The nanobody covered a mostly helical surface of its target, a DRBM domain-containing protein from Oscillospiraceae, along with neighboring loop and strand residues.

Target sequence: MLKEEIGKAAVRNSELTYYVYSSEQNSGICITQTKIESASGSVTGGHTRAVKLAQTLLRNLVFPDNLSEILDDYNLPDETVPKVET

Starting nanobody: DVQLVESGGGLVQAGGSLRVSCAASGRTSDLGAVGWFRQAPGKEREFVAAISWRGGITYYADSVKGRFTISRDSAKNTVYLQMNSLKPEDTAVYYCAAKDSRRGSRISRPETYDYWGQGTQVTVSS

Modelled complex:
Amino acid sequence: MLKEEIGKAAVRNSELTYYVYSSEQNSGICITQTKIESASGSVTGGHTRAVKLAQTLLRNLVFPDNLSEILDDYNLPDETVPKVET
Amino acid sequence: DVQLVESGGGLVQAGGSLRVSCAASGRTSDLGAVGWFRQAPGKEREFVAAISWRGGITYYADSVKGRFTISRDSAKNTVYLQMNSLKPEDTAVYYCAAKDSRRGSRISRPETYDYWGQGTQVTVSS
């Protein structure tokens, strides 16, 4: 599993780090808030799409506990369904 | 400090549409998100929708998904909530709220929001 750091941001009492992870078949995002919590989840549509979302999450300082709701809305149920950008 | 002013509320018949607005002023560069909450008489304040301040991320309560759309005018410090297919159950005072970008916790929890407007009444008649 390859894990790529997209960026870091300072927050009130800690630091957020945004990663994209990938394997041959899957790409995903991990958000870590140092010594507090982390969350991860798969992103459909490949590595480039996962990187773009992770950059948006970093720009908006999205915290781990909100990641699952975002992914539920972002992910496509089928490759033939038109993409919905967020 | 940030000041929030809601506008656009009113009376509308069921099935109708209404757009409410939230104008933000002051130190808005540090905002992380702006959201809408609503409160009907005798009920607790309920999450409706939120948008990331820099754009690209939106959140909706299940009860409004597909009917309400939150957006932000990037040229202005104004957030909109377009409410379609309105039901009498949507009747409430709608509050705009904003949270600091460096403060974590669930977007739907009102206690995580630092700034609040005074509210605008939306009444949906049957």
């Amino acid at each position: 599993m390859l894990k790529e750091e997209i960026g870091k941001a300072a927050v009130r009492n800690s630091e957020l780090t945004y990663y994209v992870y990938s394997s041959e078949q899957n790409s995903g995002i991990c958000i870590t808030q140092t010594k507090i919590e982390s969350a991860s989840g798969s992103v459909t549509g490949g590595h480039t799409r996962a990187v773009k979302l992770a950059q948006t999450l970093l720009r908006n300082l999205v915290f781990p506990d909100n990641l699952s709701e975002i992914l539920d809305d972002y992910n496509l149920p089928d490759e033939t369904v038109p993409k919905v950008e967020t | 400090d940030v000041q929030l002013v809601e506008s656009g509320g009113g009376l509308v018949q069921a099935g109708g549409s209404l757009r409410v607005s939230c104008a933000a002023s002051g130190r808005t560069s540090d905002l992380g998100a702006v959201g809408w909450f609503r409160q009907a008489p005798g009920k607790e304040r309920e999450f409706v929708a939120a948008i990331s301040w820099r754009g690209g991320i939106t959140y909706y309560a299940d009860s409004v998904k597909g009917r309400f759309t939150i957006s932000r005018d990037s040229a202005k410090n104004t957030v909109y909530l377009q409410m379609n297919s309105l039901k009498p159950e949507d009747t409430a005072v709608y509050y705009c709220a904003a949270k600091d970008s460096r403060r974590g916790s669930r977007i739907s929890r009102p206690e995580t929001y630092d700034y609040w407007g005074q509210g605008t009444q939306v009444t949906v008649s049957s």

Numbering runs sequentially along each chain, not by an antibody scheme. Every structure and binding change here was computed, not measured. Each mutant carried substitutions in the nanobody and was compared with the parent, the best design up to that point.

## Mutant 1

R54E+R102Y+S105Y altered two binding loops. In CDR2, R54 had lain against target R59 and hydrogen-bonded to its backbone. In CDR3, R102 had grazed target V11, R12 and F63, and the S105 backbone had bonded to target N66. The variant probably bound far less strongly. It had no reliable pose, so no single substitution could be blamed.

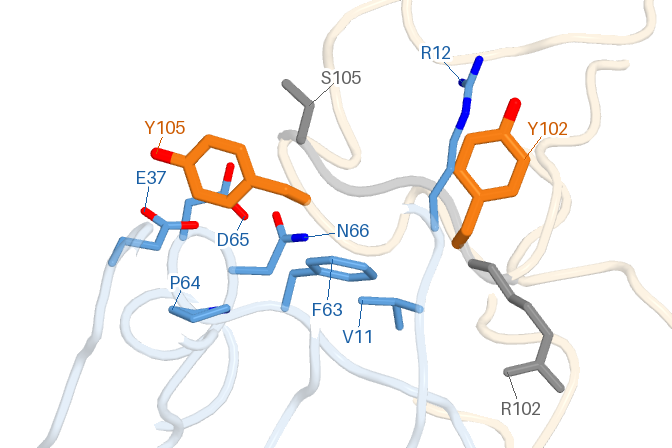
R102Y and S105Y are overlaid on the parent's pose near target R12, F63 and N66, with old side chains gray, new ones orange and target residues blue. Only one of the repeated predictions is pictured each time, with dashes for its possible hydrogen bonds; some don't hold up in repeat predictions, and the text doesn't count them.

## Mutant 2

R54S+S105K changed the residues facing target R59 and N66. With both in place, predicted binding was far weaker than the parent's. No placement was convincing; serine may have been too short to cover R59, or lysine too long for its site.

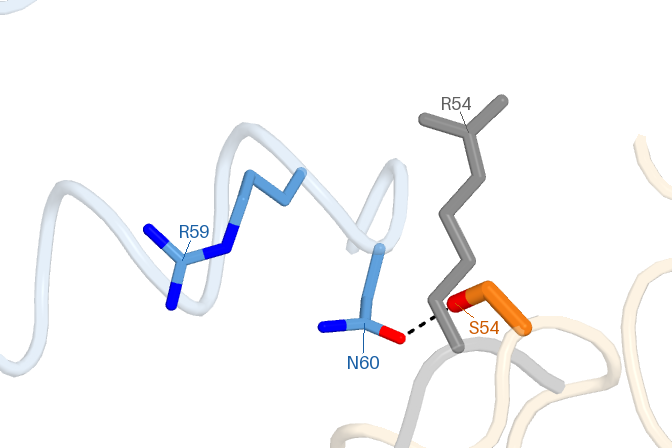
R54S is shown with target R59 and N60.

## Mutant 3

S52D+R54K replaced the CDR2 serine that touched and hydrogen-bonded to target N60, and the arginine beside target R59. The variant was predicted to perform far worse than the parent. Its pose was uncertain, although lysine preserved the positive charge. Aspartate may have been costly to bury near N60.

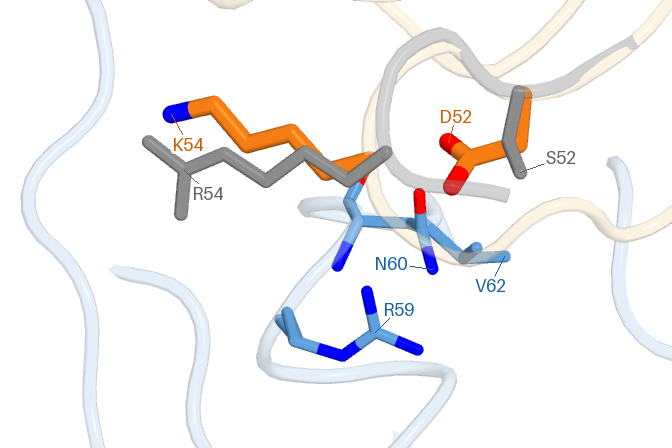
S52D and R54K are overlaid on the parent's pose beside target R59, N60 and V62.

## Mutant 4

S101F+I107P changed CDR3, where S101 had brushed target L61 and F63 and the I107 backbone had bonded to target N66. The pair appeared to impair modelled binding severely, leaving no dependable pose. Proline lacks an amide hydrogen and restricts the backbone, so it may have disrupted that bond.

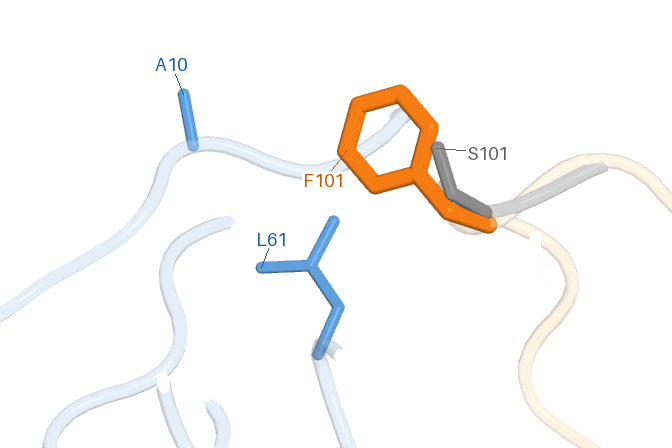
S101F is overlaid on the parent's pose near target A10 and L61.

## Mutant 5

R54L+S105D put a hydrophobic residue at the contact with target R59 and an acid at the contact with target N66. The variant probably bound much less strongly. No trustworthy complex emerged, though repulsion between the new aspartate and target D65 was one possible cause.

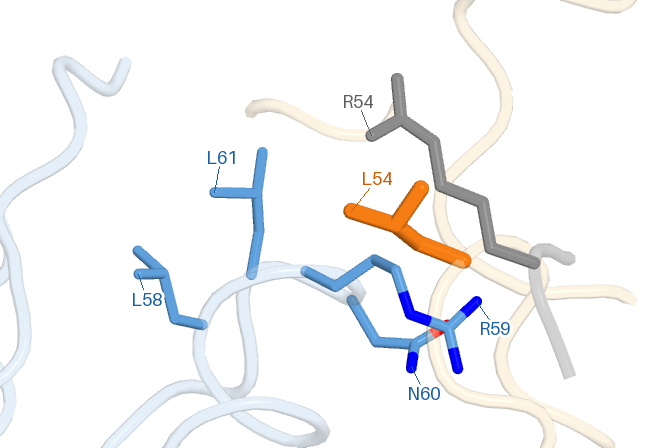
R54L is overlaid on the parent's pose beside target R59 and N60.

## Mutant 6

G55S+G104L+S105F enlarged two glycines, which had skimmed target N60 and F63 respectively, and the serine bonded to target N66. Predicted binding was far weaker than the parent's, with no settled pose. Glycine permits tight turns and close approach, and the added side chains may have prevented either.

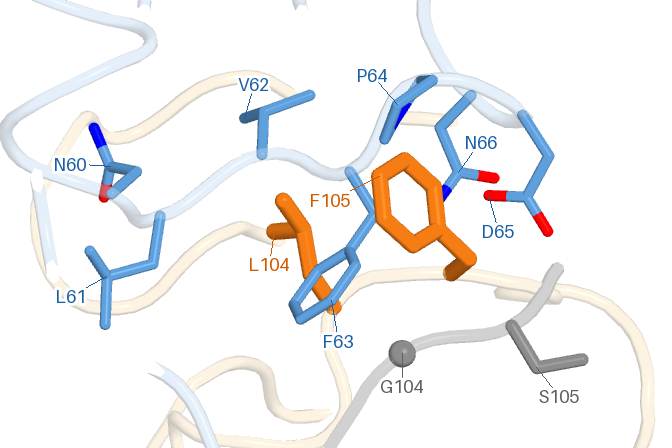
G104L and S105F are overlaid on the parent's pose near target F63, D65 and N66.

## Mutant 7

I57V+Y59H+S101N altered I57, which had rested on target T56, L57 and I70; Y59, which had covered target N66 and I70; and S101, at the edge of target L61 and F63. The variant was predicted to perform much worse. Its placement was unresolved, but smaller residues may have left the nonpolar patch poorly covered.

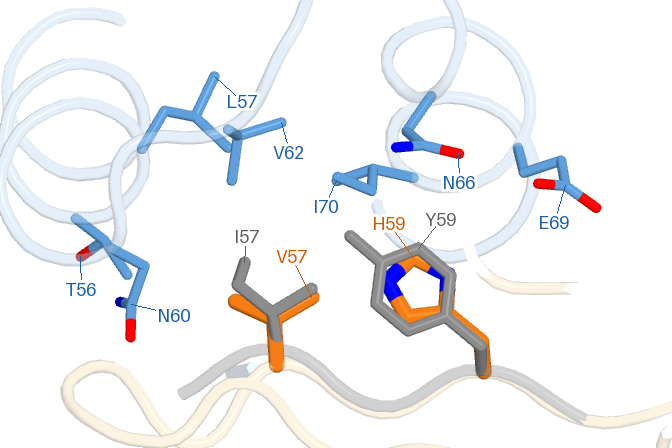
I57V and Y59H are overlaid on the parent's pose near target T56, L57, N66 and I70.

## Mutant 8

G56N+G104W replaced a glycine just reaching target T56 and T86 and another just reaching target F63. The pair appeared to weaken modelled binding greatly, and no credible pose remained. Such light contacts explained little, though loop shape or crowding may have mattered.

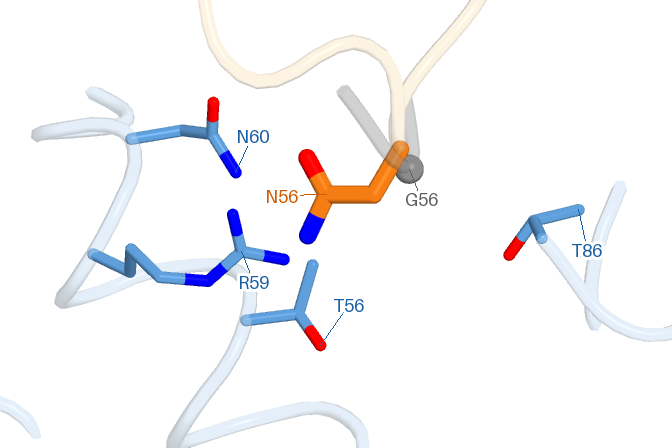
G56N is overlaid on the parent's pose near target T56, N60 and T86.

## Mutant 9

Y59L+S105A trimmed the tyrosine lying on target N66 and I70 and the serine whose backbone bonded to N66. The variant probably bound about as strongly as the parent, which was retained.

L59 now lay against target E69 and D73, and A105 kept the backbone bond, suggesting that the serine hydroxyl was dispensable. Binder R106, I107 and S108 gained contacts with E69, while R106 loosened its hold on target D65 and I107 lost its bond to N66. Gains and losses may have cancelled.

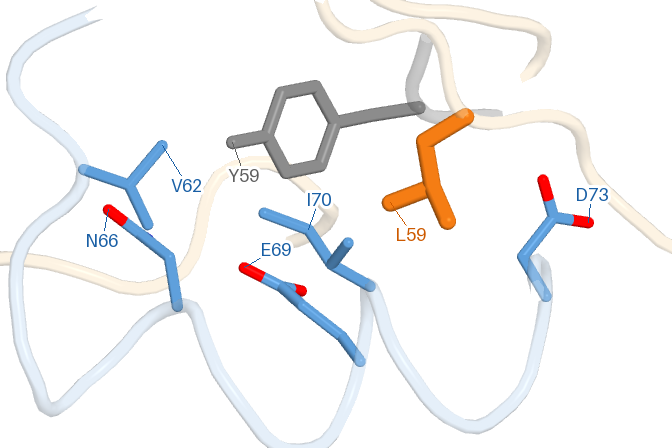
Y59L is shown with target N66, E69, I70 and D73.

## Mutant 10

S52G+Y59L+R102D changed the serine bonded to target N60, the tyrosine over target N66 and I70, and the arginine grazing target V11, R12 and F63. Predicted binding was stronger, and this mutant became the parent.

G52 only brushed N60, L59 met target E69 and D73, and D102 formed a salt bridge with R12. The backbones of binder G55, Y60 and S105 gained bonds to target R59, D73 and D65, respectively. Binder R54 lost its original bond to R59, and R106 its packing against D65. Smaller side chains may have let the backbone settle closer, but no substitution could be credited alone.

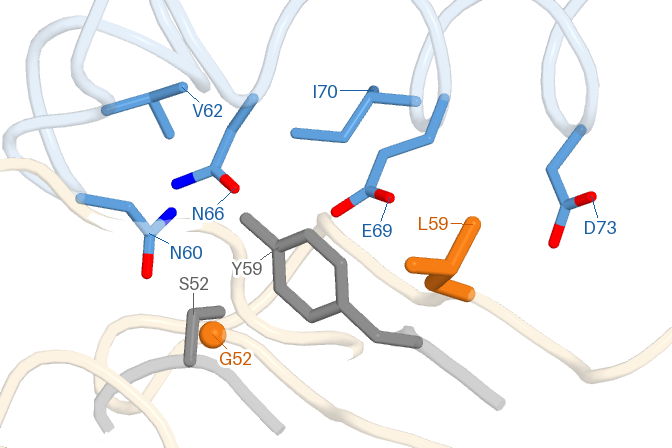
S52G and Y59L are shown with target N60, E69, I70 and D73.

## Mutant 11

G104E+S105Y+R106S rewrote the stretch where G104 had skimmed target F63 and D65, the S105 backbone had bonded to target D65 and N66, and R106 had bonded to the D65 backbone. The variant was predicted to perform far worse, with no reliable pose. Adding an acid and removing a base near D65 may have been unfavorable, as may tyrosine's bulk.

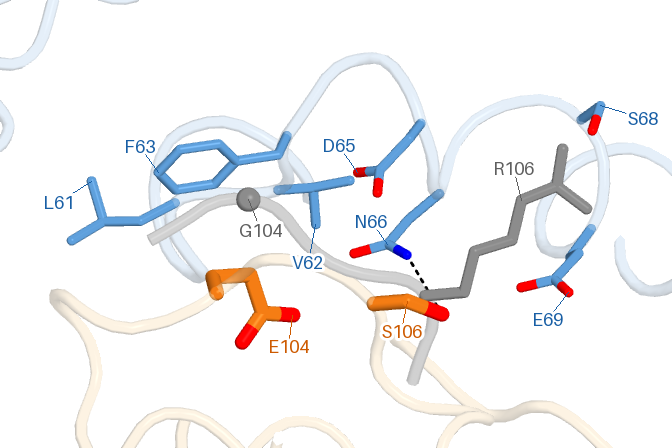
G104E and R106S are shown with target F63, D65, N66 and E69.

## Mutant 12

S101N+G104M+I107P replaced S101, lightly touching target V11, L61 and F63; G104, beside target F63 and D65; and I107, which lay on target N66 and bonded to it through its backbone. The set appeared to impair modelled binding severely. The pose was indeterminate, again consistent with proline disturbing the backbone or with crowding at 104.

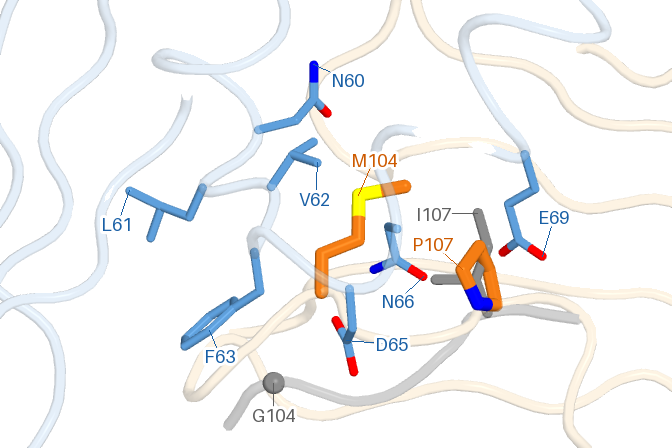
G104M and I107P are overlaid on the parent's pose near target F63, D65 and N66.

## Mutant 13

S101G+I107T+S108Y altered the light contact with target V11, L61 and F63, the isoleucine on target N66, and the serine hydrogen-bonded to target E69. The variant probably bound far less strongly and could not be placed with confidence. Threonine offers less nonpolar surface, and tyrosine may have put its hydroxyl too far out for E69.

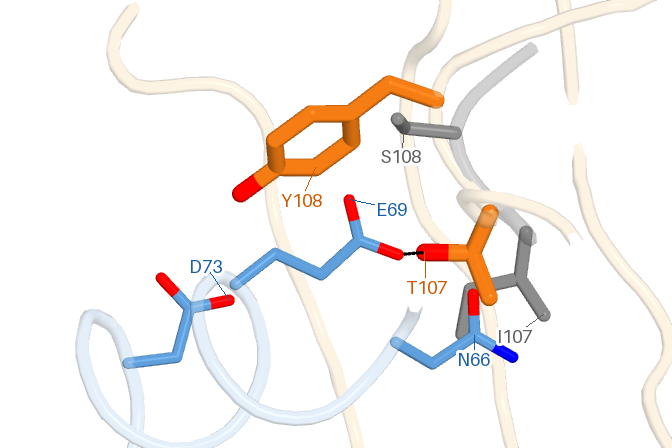
I107T and S108Y are shown with target N66, E69 and D73.

## Mutant 14

D102Y+R103K replaced the aspartate paired with target R12 and the arginine brushing target F63. Predicted binding was weaker than the parent's.

Y102 merely grazed F63, and K103 made no lasting contact. Binder L59 gained contact with target I70, but S105 lost its bond to target D65. Giving up the salt bridge without a compensating contact nearby may have been the cost.

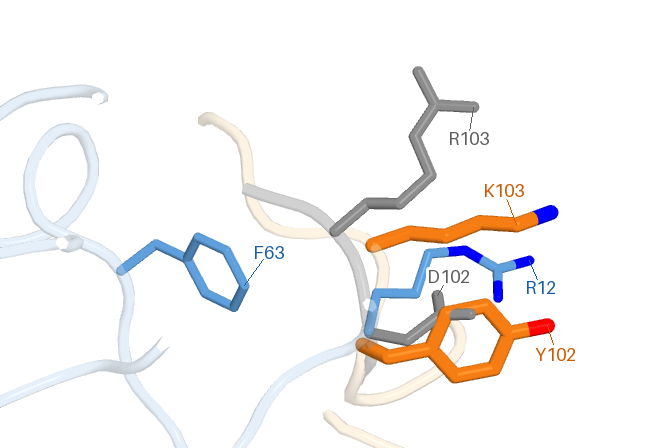
D102Y and R103K are shown with target R12 and F63.

## Mutant 15

G55R+S101T enlarged the glycine whose backbone bonded to target R59 and N60, and the serine near target V11, L61 and F63. The variant was predicted to perform far worse, without a convincing pose. Arginine may have distorted the turn or been repelled by R59.

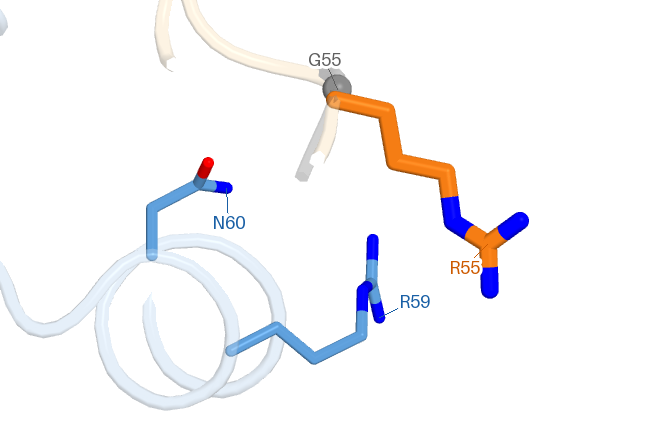
G55R is shown with target R59 and N60.

## Mutant 16

R54K+R103Y changed R54, which lay against target R59 and N60 and bonded to both through its backbone, and R103, at the edge of target F63. The pair appeared to impair modelled binding.

K54 preserved those contacts, whereas Y103 found no stable partner. Binder R106 regained packing against target D65, but S105 lost its bond there. This hinted at a cost in CDR3, without clearing the lysine.

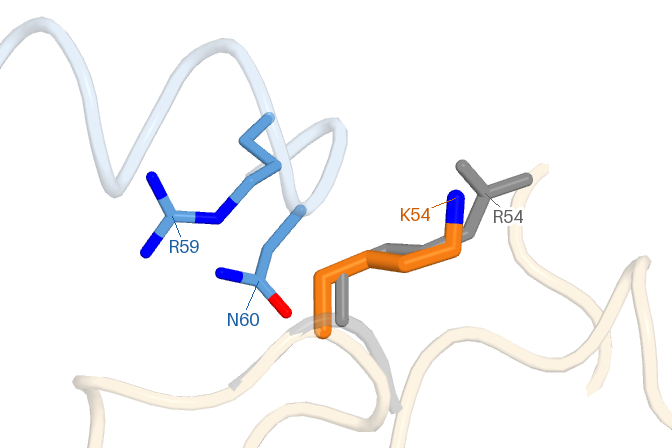
R54K is shown with target R59 and N60.

## Mutant 17

D102R+S105G restored arginine in place of the aspartate paired with target R12, and removed the side chain of the serine whose backbone bonded to target D65 and N66. The variant probably bound far more strongly and became the parent.

R102 rested on target V11, and G105 kept only the N66 bond. Binder R103 now packed against R12, and R106 against D65. The salt bridge thus seemed dispensable. Glycine may have let CDR3 seat its arginines better, although the two substitutions were not separated.

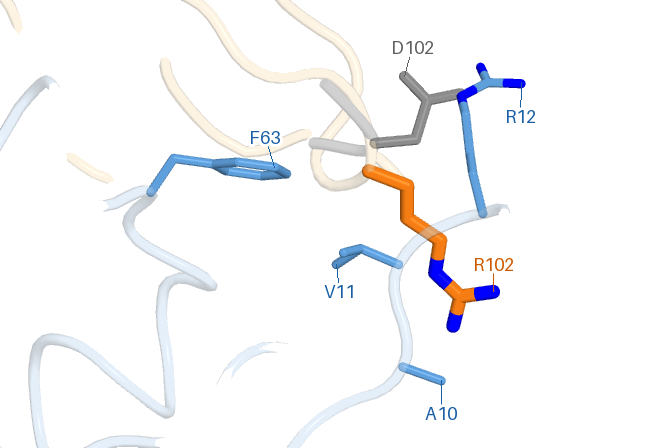
D102R is shown with target V11, R12 and F63.

## Mutant 18

R54L+R106E+S108T replaced R54, which touched target R59 and N60 and made a backbone bond to N60; R106, lying on target D65; and S108, bonded to target E69. Predicted binding was far weaker than the parent's.

L54 kept the backbone bond but packed only against R59. E106 remained on D65, T108 barely reached E69, and binder R102 left target V11. Pressing acid against acid and losing the E69 bond were plausible causes.

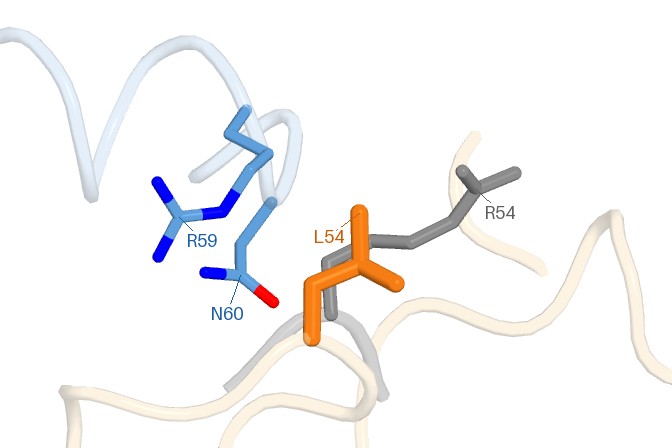
R54L is shown with target R59 and N60.

## The resulting design

Mutant 17 was the best overall, with a confidently modelled interface and far stronger predicted binding than the start. Its net substitutions were S52G+Y59L+S105G.

Final nanobody: DVQLVESGGGLVQAGGSLRVSCAASGRTSDLGAVGWFRQAPGKEREFVAAIGWRGGITLYADSVKGRFTISRDSAKNTVYLQMNSLKPEDTAVYYCAAKDSRRGGRISRPETYDYWGQGTQVTVSS

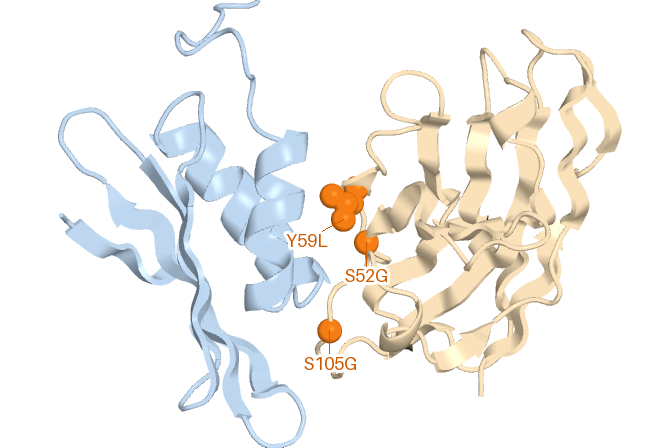
The whole final complex is shown with the target pale blue, the binder pale orange and side chains differing from the start as orange spheres.

## What the target wanted

The predictions favored close backbone contact with two target asparagines: binder W53, R54 and G55 bonded to N60, and binder G105 and I107 to N66. Small residues suited this arrangement, with glycine at 52, 55, 56, 104 and 105 in the best design.

Nonpolar binder side chains supplied packing, I57 on target T56, L57, N60 and I70, L59 on target E69 and D73, and I107 on N66. The target's acids took polar partners: D73 met binder K65 and the Y60 backbone, E69 met the small hydroxyl side chain of S108, and D65 met R106. Arginine was also favored at binder 54, 102 and 103, even though 54 and 103 lay against target arginines, so charge alone was a poor guide.

The predictions argued against bulky or charged residues at 104 and 105, proline at 107, an acid facing target D65, and replacing binder R54 or S101. Because every mutant combined substitutions, these cautions applied more firmly to the combinations than to any single position.